The chemical problem here is a mixed surface. The target offers a strip of strand with greasy side chains, and a binder can pair with its backbone. But arginines and an aspartate crowd around that strip, and a helix runs alongside it. A binder has to bury oily groups, satisfy backbone polar groups and respect the charges, all within a few residues.

The target is a DUF4325 domain-containing protein from Pseudomonadota. Its sequence, possibly one domain of a longer protein, is:
Target: MHIFIKDLVGANALTMTDGQKVFDAIHPNLKRDEAVILDFEGVNIFATPFFNAAVGRLLSDLSSDVLRDRLIFRNLSPLGSSVLRRVIENAKEYYGSTAAGRKIVDDAIADPHSHR

The binder is a nanobody, a single antibody domain that makes contact through three loops, CDR1 to CDR3. We begin with this one:
Starting binder: QVQLQESGGGLVQAGGSLRLSCAASGSSLDLYNVGWYRQAPGKEREFVAGINVIGSIEYADSVKGRFTISRDNAKNTVYLQMNSLKPEDTAVYYCAVSREFSIIFRPPSEDEWDYWGQGTQVTVSS

Here is the predicted structure of the unmutated complex.
């Protein structure tokens, strides 16, 4: 499955609603261990609510083998990769099995360097 | 359109350290996932370490705990710090870049890397 994000959400990947569209389109395939390519060609602007919805829940629901082998990102800009990295870091800390992990995520959310 | 140049190789005694650099020109490395490979004489090129654009890192089992990959986007360079070197680490070391990545780094097959450097020789004497 090869999904062009611009076709689903346009050039600005900003909102939880747009992220949910991506999640709904790919999650069934990933649950069946089927490969998905997310292509960000022509997507210029990103915000954390988009990636939280599109990708954040996958990190808690899918195995690391599926995430490594089945979910492929293509043509993500440096802005997009920066936002995605923050979302993944926050999700790893938040969904960690300890209260200390959740506190680190909460503190990172309050960090002005990480927020926009 | 990116050109890659490795440096920092040389001759070192077993137990020693070297730091390899992969410097890019023609494009910014912050667009790319970066991998280090090595090839000993008569052997196939093998994965050593990699880092993607979101900071996921993977090492070959043979180098875990001894090698550290890092990225400095301001200098457009990726480094491989190699400690506790062994004679079996002797090889030509290559860096490579790709625009495609997974959340958890998985080295692509050799033909899926977009650009390769020319290589730098590392020789570890006993």
């Amino acid at each position: 499955m090869h999904i062009f994000i611009k076709d689903l959400v346009g050039a600005n990947a900003l909102t939880m609603t747009d992220g949910q569209k991506v999640f709904d389109a790919i999650h069934p395939n990933l649950k069946r261990d089927e490969a998905v390519i997310l292509d960000f060609e022509g997507v210029n602007i990103f915000a954390t609510p988009f990636f939280n919805a599109a990708v954040g829940r996958l990190l808690s629901d899918l195995s690391s083998d599926v995430l490594r082998d089945r979910l492929i990102f293509r043509n993500l800009s440096p802005l997009g990769s920066s936002v995605l990295r923050r979302v993944i870091e926050n999700a790893k800390e938040y969904y960690g099995s300890t209260a200390a992990g959740r506190k680190i995520v909460d503190d990172a959310i309050a960090d002005p360097h990480s927020h926009r | 359109q990116v050109q890659l140049q490795e440096s920092g190789g040389g001759l070192v005694q077993a137990g020693g350290s070297l730091r390899l650099s992969c410097a890019a020109s023609g494009s910014s490395l912050d667009l790319y996932n970066v991998g280090w490979y090595r090839q000993a004489p008569g052997k196939e090129r093998e994965f050593v370490a990699g880092i993607n654009v979101i900071g996921s890192i993977e090492y070959a089992d043979s180098v875990k705990g001894r090698f550290t990959i890092s990225r400095d986007n301001a200098k457009n360079t990726v480094y491989l710090q190699m400690n506790s070197l062994k004679p079996e680490d002797t090889a030509v070391y290559y860096c490579a870049v790709s625009r495609e990545f997974s959340i958890i780094f998985r080295p692509p097959s050799e033909d899926e890397w977009d650009y390769w450097g020319q290589g730098t020789q590392v020789t570890v004497s006993s």

Numbering simply counts along each chain, so it won't match standard antibody schemes. And a caution: the structures are models, and every shift in binding I describe is computed, never measured at the bench.

On the target, I72, F73 and R74 lie in the strand, N75 to S77 in the loop after it, and R68, S81, L84 and R85 on helices. On the binder, CDR3 does most of the work. F101 pairs backbone to backbone with target F73, and E100 forms a salt bridge with target R74. CDR1 and CDR2 cover P78 and the helix beyond. Each variant changes two positions in the working design. Try guessing each result before I give it.

## V53A/S102L

V53, in CDR2, rests against target S81. S102, in CDR3, uses its side chain to hydrogen-bond the backbone of target R68 and L71, and also sits against R68. The variant trims the first and makes the second larger and oily.

Where V53A/S102L is made, this binder's predicted affinity slips, and by a lot. The working design stays as it was. The model finds no dependable placement for the variant, so there are no new contacts to read. One inference is that leucine, with no polar group on its side chain, can't replace serine's hydrogen bonds.

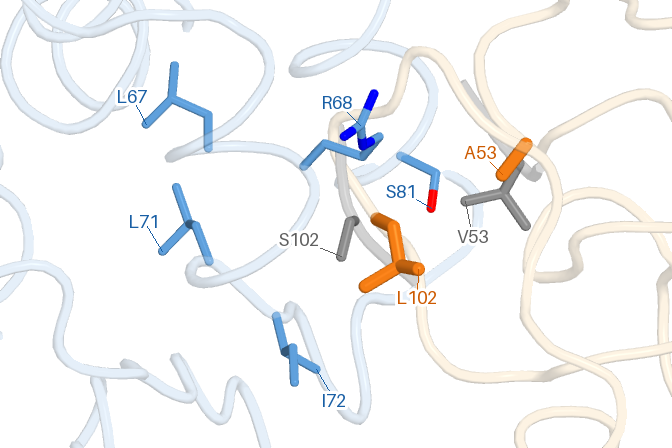
V53A and S102L near target R68, L71 and S81, with the old side chains in gray, the new ones in orange and the target's residues in blue. Only one of the repeated predictions is pictured each time, with dashes for its possible hydrogen bonds; the text goes by what most predictions agree on, which may be fewer bonds.

## E100P/F101L

Both edits fall in CDR3, at the strand. E100 lies against target I72 and R74 and pairs its charge with R74. F101 covers F73, L76 and L84 while its backbone bonds to F73. Proline and leucine take their places.

Predicted affinity for the target after E100P/F101L: greatly reduced. We keep the working design. Again the model can't settle the variant on the target. Proline has no charge to offer R74, which probably contributes, but the two edits can't be separated.

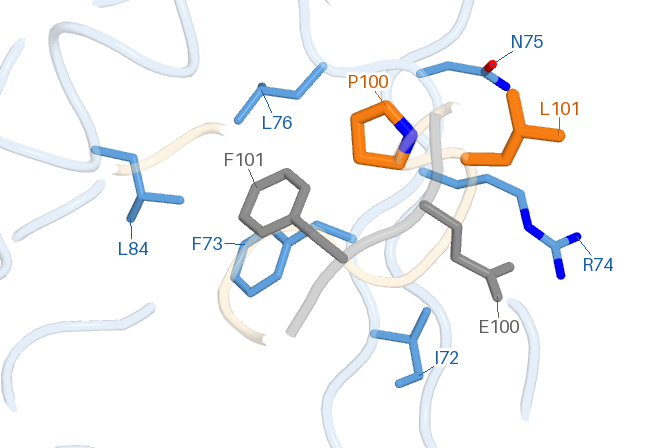
E100P and F101L, laid onto the earlier design's pose, near target I72, F73, R74 and L84.

## G55S/F101Y

G55, in CDR2, only grazes target R85. F101 is the phenylalanine we just met, against F73, L76 and L84. Serine adds a small hydroxyl at 55, and tyrosine adds one to the ring at 101.

I'd call G55S/F101Y a loser for binding the target, as predicted, though not among the most severe. It isn't carried forward. Here the pose is readable: Y101 keeps its backbone bond to F73 and still covers F73 and L84, but loses L76. S55 grazes R85 as before, and binder I103 picks up target L67. The likely cost is a polar hydroxyl placed in an oily patch.

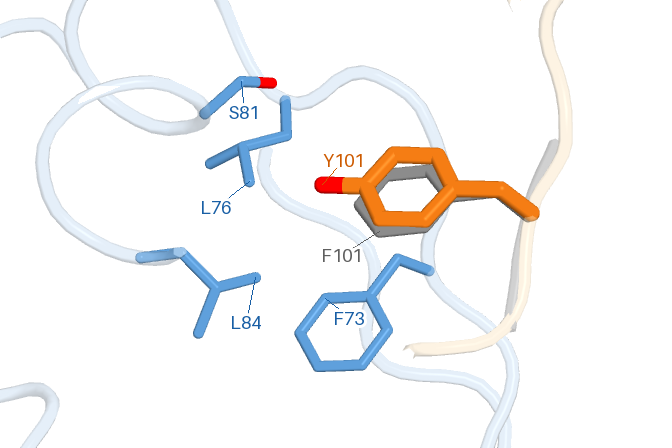
F101Y near target F73, L76 and L84.

## F101W/F105K

F101 is tested again, this time with the largest aromatic side chain. Its partner, F105, sits further along CDR3 and makes only marginal contact with target R68. Lysine replaces it.

Where F101W/F105K is made, this binder's affinity is predicted to slip heavily. The working design stands. No trustworthy arrangement emerges for either new residue. Tryptophan is bulkier than phenylalanine and may not fit the same space, though lysine's share of the loss is unknown.

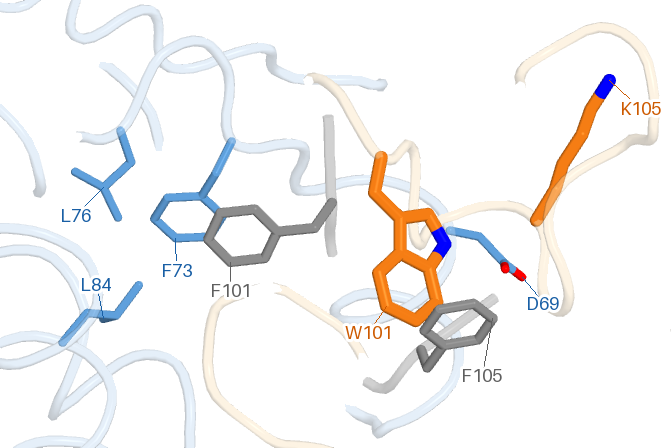
F101W and F105K, laid onto the earlier design's pose, near target D69, F73, L76 and L84.

## I54Y/S102W

I54, in CDR2, lies against target S81, L84 and R85 on the helix. S102 is the serine that bonds to the backbone of R68 and L71. Both become large aromatics.

Predicted affinity for the target after I54Y/S102W: reduced, by a wide margin. Neither edit is kept. The variant's contacts can't be read with any confidence. Tryptophan is far larger than serine, so crowding at 102 is a reasonable inference, but this pairing can't say which edit hurts more.

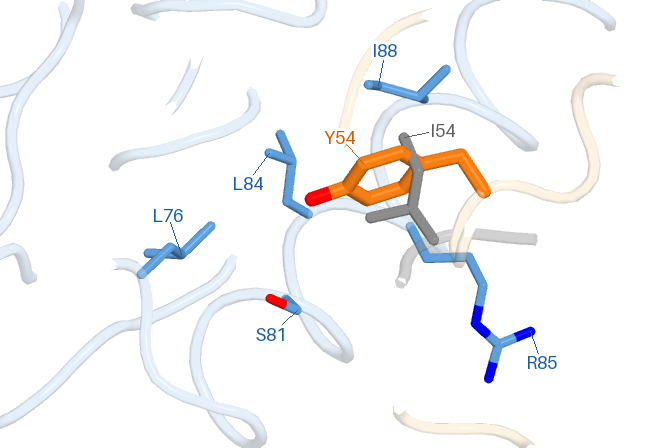
I54Y near target S81, L84 and R85.

## R99T/F101D

R99, at the start of the CDR3 contact region, makes slight contact with target F73, R74, N75 and L76. F101 fills the space by F73, L76 and L84. Threonine removes a positive charge, and aspartate swaps an oily ring for a negative one.

I'd call R99T/F101D a loser for binding the target, with a large predicted loss. We go on from the same working design. The model offers no reliable pose. A charged aspartate is a poor match for the oily side chains of F73, L76 and L84, which is the likeliest reason.

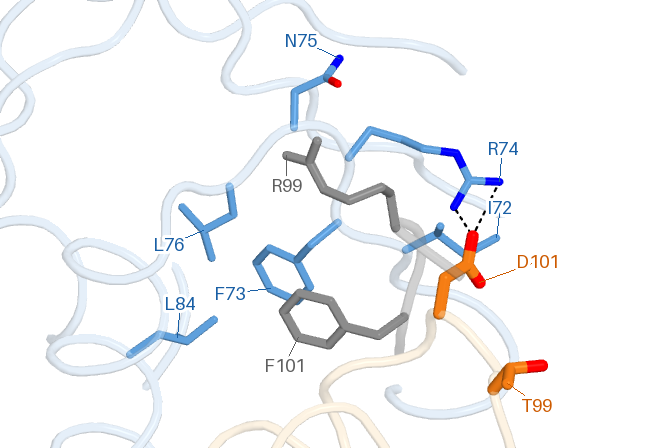
R99T and F101D near target F73, R74, N75 and L76.

## N33Q/W113Y

Now two positions away from the contact surface. N33, in CDR1, and W113, late in CDR3, have no lasting contact with the target. Glutamine is one carbon longer than asparagine, and tyrosine is a smaller aromatic than tryptophan.

Where N33Q/W113Y is made, this binder's predicted affinity climbs. Both edits are carried forward into the working design. Neither new residue touches the target, and the one listed gain is elsewhere: binder I103 now rests on target L67 too. The contacts don't really explain the improvement, and I can't divide the credit.

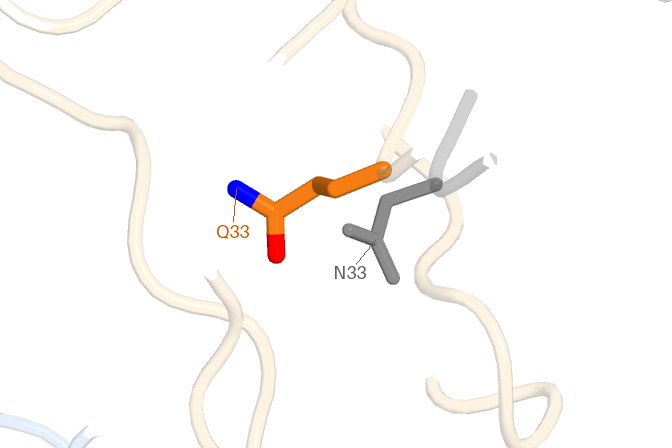
N33Q in CDR1, with no target residue close enough to be drawn.

## I54S/S102F

Back to the contact surface. I54 still covers S81, L84 and R85, and S102 still bonds to the backbone of R68 and L71. This variant swaps their characters, making 54 small and polar and 102 large and oily.

Predicted affinity for the target after I54S/S102F: reduced, and severely. The working design is unchanged. The variant has no pose we can lean on. Phenylalanine has no group to replace serine's hydrogen bonds, a plausible part of the loss, with I54S as a possible second part.

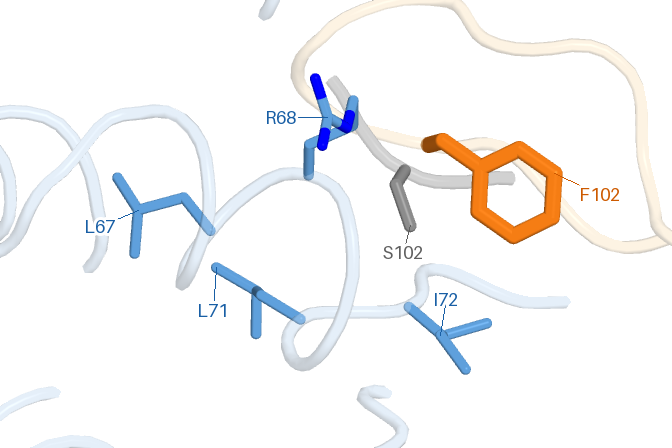
S102F near target R68, L71 and I72.

## I54E/S102E

The same two positions, now both given a negative charge. Recall the old contacts: isoleucine against S81, L84 and R85, serine bonded to the backbone at R68 and L71. With arginines near both sites, you might expect attraction.

I'd call I54E/S102E a loser for binding the target, and the predicted drop is large. Neither glutamate is kept. The model again gives no firm placement, so we can't see whether either one reaches an arginine. My inference is that a charged group is a poor substitute for isoleucine beside L84.

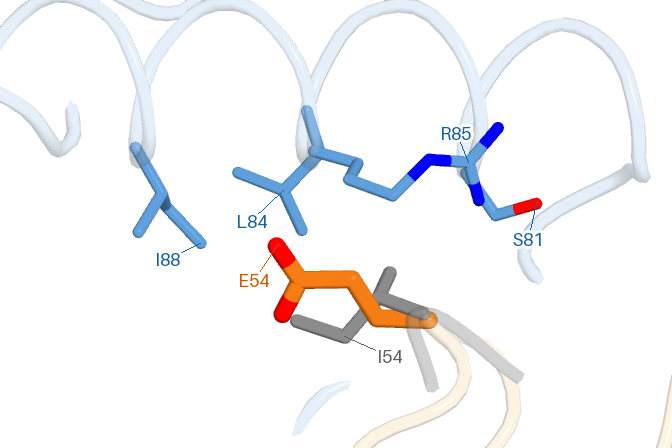
I54E, laid onto the earlier design's pose, near target S81, L84 and R85.

## L31Y/E110L

L31, in CDR1, sits against target P78. E110, late in CDR3, has no steady contact with the target. Tyrosine brings a broad ring to 31, and leucine removes a negative charge at 110.

Where L31Y/E110L is made, this binder's affinity is predicted to climb. Both edits join the working design. Y31 still covers P78 and now reaches L76 and S77 as well, while L110 touches nothing on the target. A larger aromatic surface against the proline and its neighbors is a likely contributor, but E110L was never tested apart.

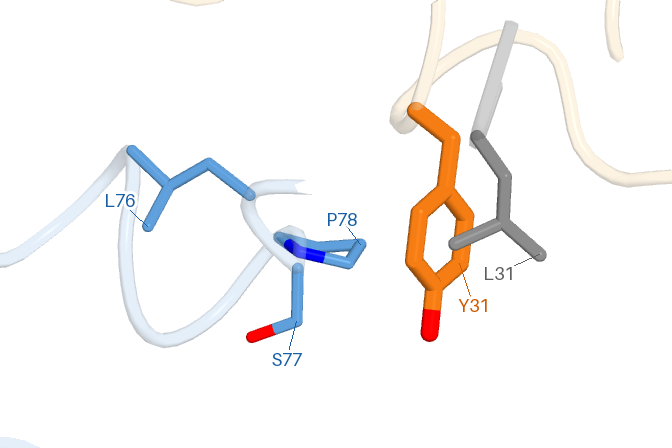
L31Y near target L76, S77 and P78.

## V53R/I57T

V53 rests on target S81. I57, also in CDR2, lightly brushes A110 and D111 near the target's C-terminal end. Arginine gives 53 reach and charge, and threonine makes 57 smaller and more polar.

Predicted affinity for the target after V53R/I57T: reduced. The edits are dropped. Yet R53 gains something: its side chain hydrogen-bonds the backbone of L76 and S77 and covers L76 and S81. Meanwhile T57 loses its slight contact, Y31 leaves S77, and R99 loses its backbone bond to N75. The new bonds may simply not repay what is lost around them.

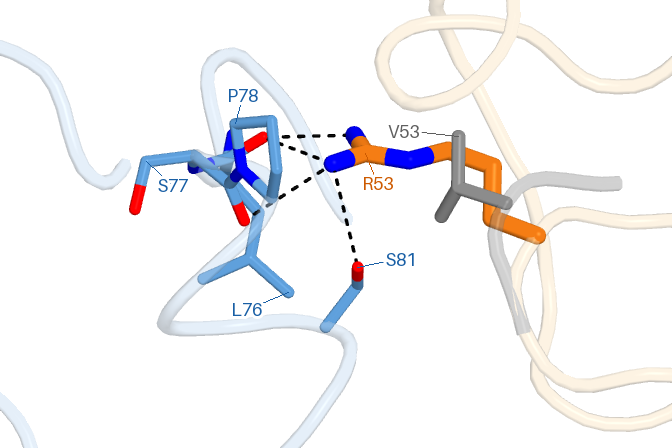
V53R near target L76, S77 and S81.

## F105D/R106N

F105 grazes target R68. R106, its CDR3 neighbor, lies against R68 in the working design. The variant puts a negative charge at 105 and removes a positive one at 106.

I'd call F105D/R106N a loser for binding the target, with a large predicted loss. We return to the working design. On paper, the contacts look nearly intact: N106 still lies on R68, and D105 grazes R68 and A110. R99 gains a hydrogen bond to N75. S102 trades its bond at L71 for one at L67, and I103 lets go of L67. These modest shifts don't account for so large a drop.

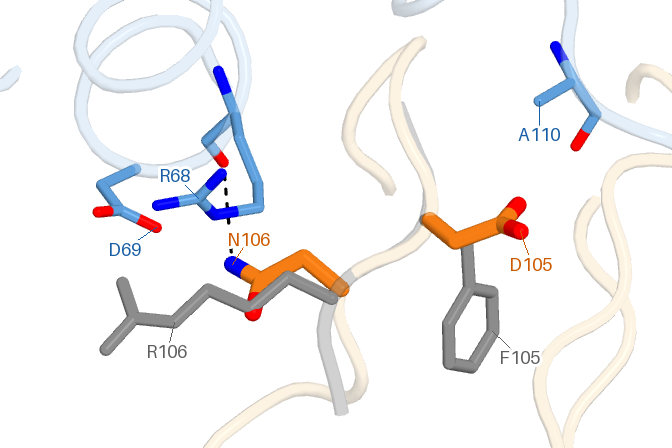
F105D and R106N near target R68, D69 and A110.

## I54Y/F101M

I54Y returns with a new partner. I54 covers S81, L84 and R85, and F101 covers F73, L76 and L84. Methionine is oily and flexible, but has no ring.

Where I54Y/F101M is made, this binder's predicted affinity slips a long way. Neither edit is kept. Y54 holds all three of isoleucine's contacts. M101 keeps only the backbone bond to F73 and loses its side-chain packing. V53 also leaves S81, R99 loses its bond to N75, and S102 its bond to L71. The lost ring at 101 is the likelier culprit, though Y54 isn't cleared.

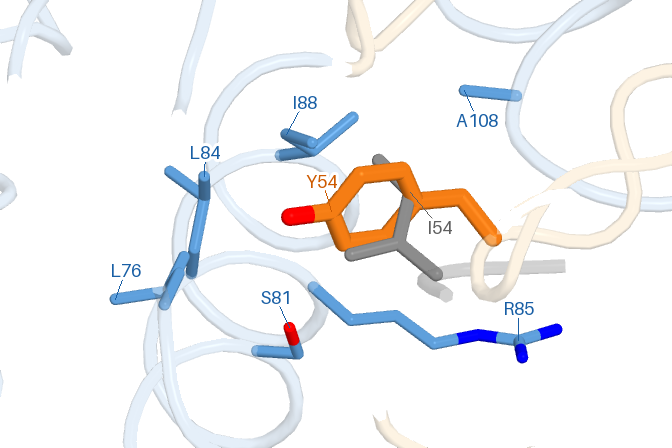
I54Y near target S81, L84 and R85.

## S102G/F105Y

S102 has been made larger and charged; now its side chain is removed. F105, grazing R68, gains a hydroxyl as tyrosine.

Predicted affinity for the target after S102G/F105Y: reduced, by a plain rather than a drastic amount. The working design keeps its serine. G102 only skims L67 and L71, Y105 grazes R68 as before, and I103 exchanges L67 for L59. Glycine has no side chain to hydrogen-bond the backbone at R68 and L71, which probably matters.

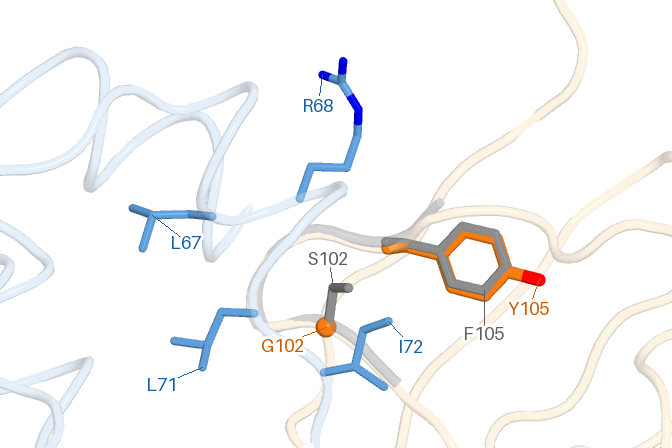
S102G and F105Y near target R68 and L71.

## I57E/I104V

I57 brushes target A110 and D111. The binder's I104, in CDR3, rests on S64, R68, D107 and A108. Glutamate adds a negative charge at 57, and valine shortens 104 by one carbon.

I'd call I57E/I104V a loser for binding the target, a plain predicted loss. Both edits are set aside. E57 now sits on A110, while V104 keeps R68 and D107 but loses S64 and A108. The shorter side chain likely covers less surface, though E57 may share the blame.

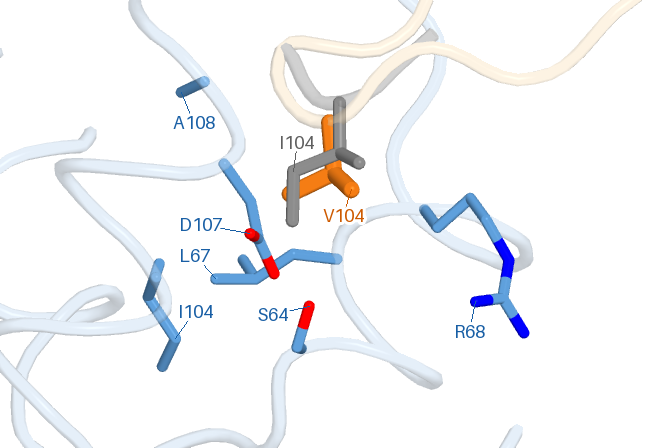
I104V near target S64, R68, D107 and A108.

## S98T/P107V

S98 and P107 sit at either end of the CDR3 contact stretch, and neither has a steady contact with the target. Threonine adds a methyl group at 98, and valine replaces the rigid proline at 107.

Where S98T/P107V is made, this binder's affinity is expected to climb. Both edits are carried forward. Neither new residue touches the target, so direct contacts don't explain the gain. An effect on the loop's shape is possible, but nothing here shows it.

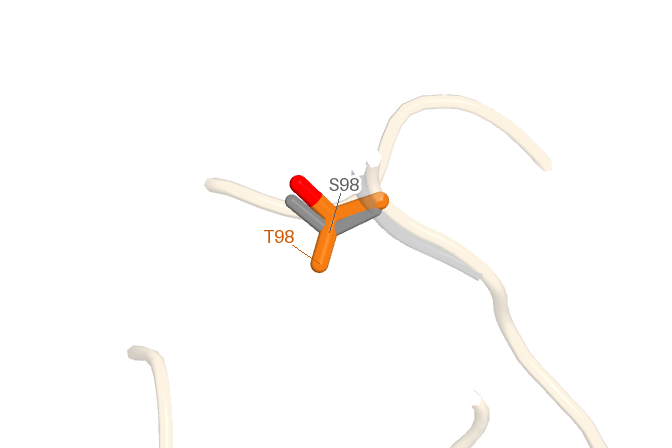
S98T in CDR3, with no target residue close enough to be drawn.

## The design we end with

That last variant is the best of the series. It carries N33Q, W113Y, L31Y, E110L, S98T and P107V, and its predicted binding is far better than the starting design's.
Final binder: QVQLQESGGGLVQAGGSLRLSCAASGSSLDYYQVGWYRQAPGKEREFVAGINVIGSIEYADSVKGRFTISRDNAKNTVYLQMNSLKPEDTAVYYCAVTREFSIIFRVPSLDEYDYWGQGTQVTVSS

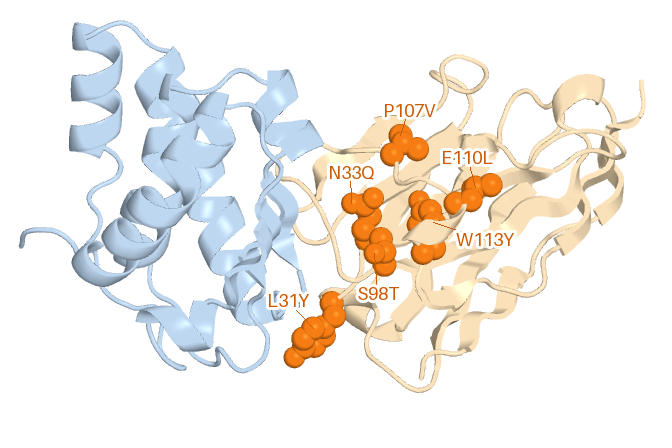
The whole final complex, with the target in pale blue, the binder in pale orange and the side chains that differ from the start as orange spheres.

## What this target wants from a binder

The predictions favor a CDR3 that lies along the strand and keeps its key side chains. At 101 they favor phenylalanine, buried against F73, L76 and L84. Leucine, methionine, tyrosine, tryptophan and aspartate all came with predicted losses, each alongside a second edit. At 102 they favor serine, small and able to bond to the backbone at R68 and L71. Large, charged and absent side chains all fared worse, again always in pairs.

E100 suits R74 by charge, and proline there, together with F101L, went badly. On the helix side, isoleucine at 54 suits S81, L84 and R85; tyrosine, serine and glutamate each appeared only in losing pairs. Valine at 53 looks worth keeping, since even an arginine with new hydrogen bonds came with a loss. Isoleucine at 104 and the F105 and R106 pair are also best left alone, on thinner evidence.

CDR1 has room for a broad aromatic: tyrosine at 31 spreads over L76, S77 and P78. The other gains came with edits at positions that don't touch the target, for reasons the contacts don't reveal. So the predictions favor holding the central contacts steady, enlarging the aromatic cover at P78, and exploring the supporting positions around them. What they advise against is putting charge or extra bulk into the closely fitted center.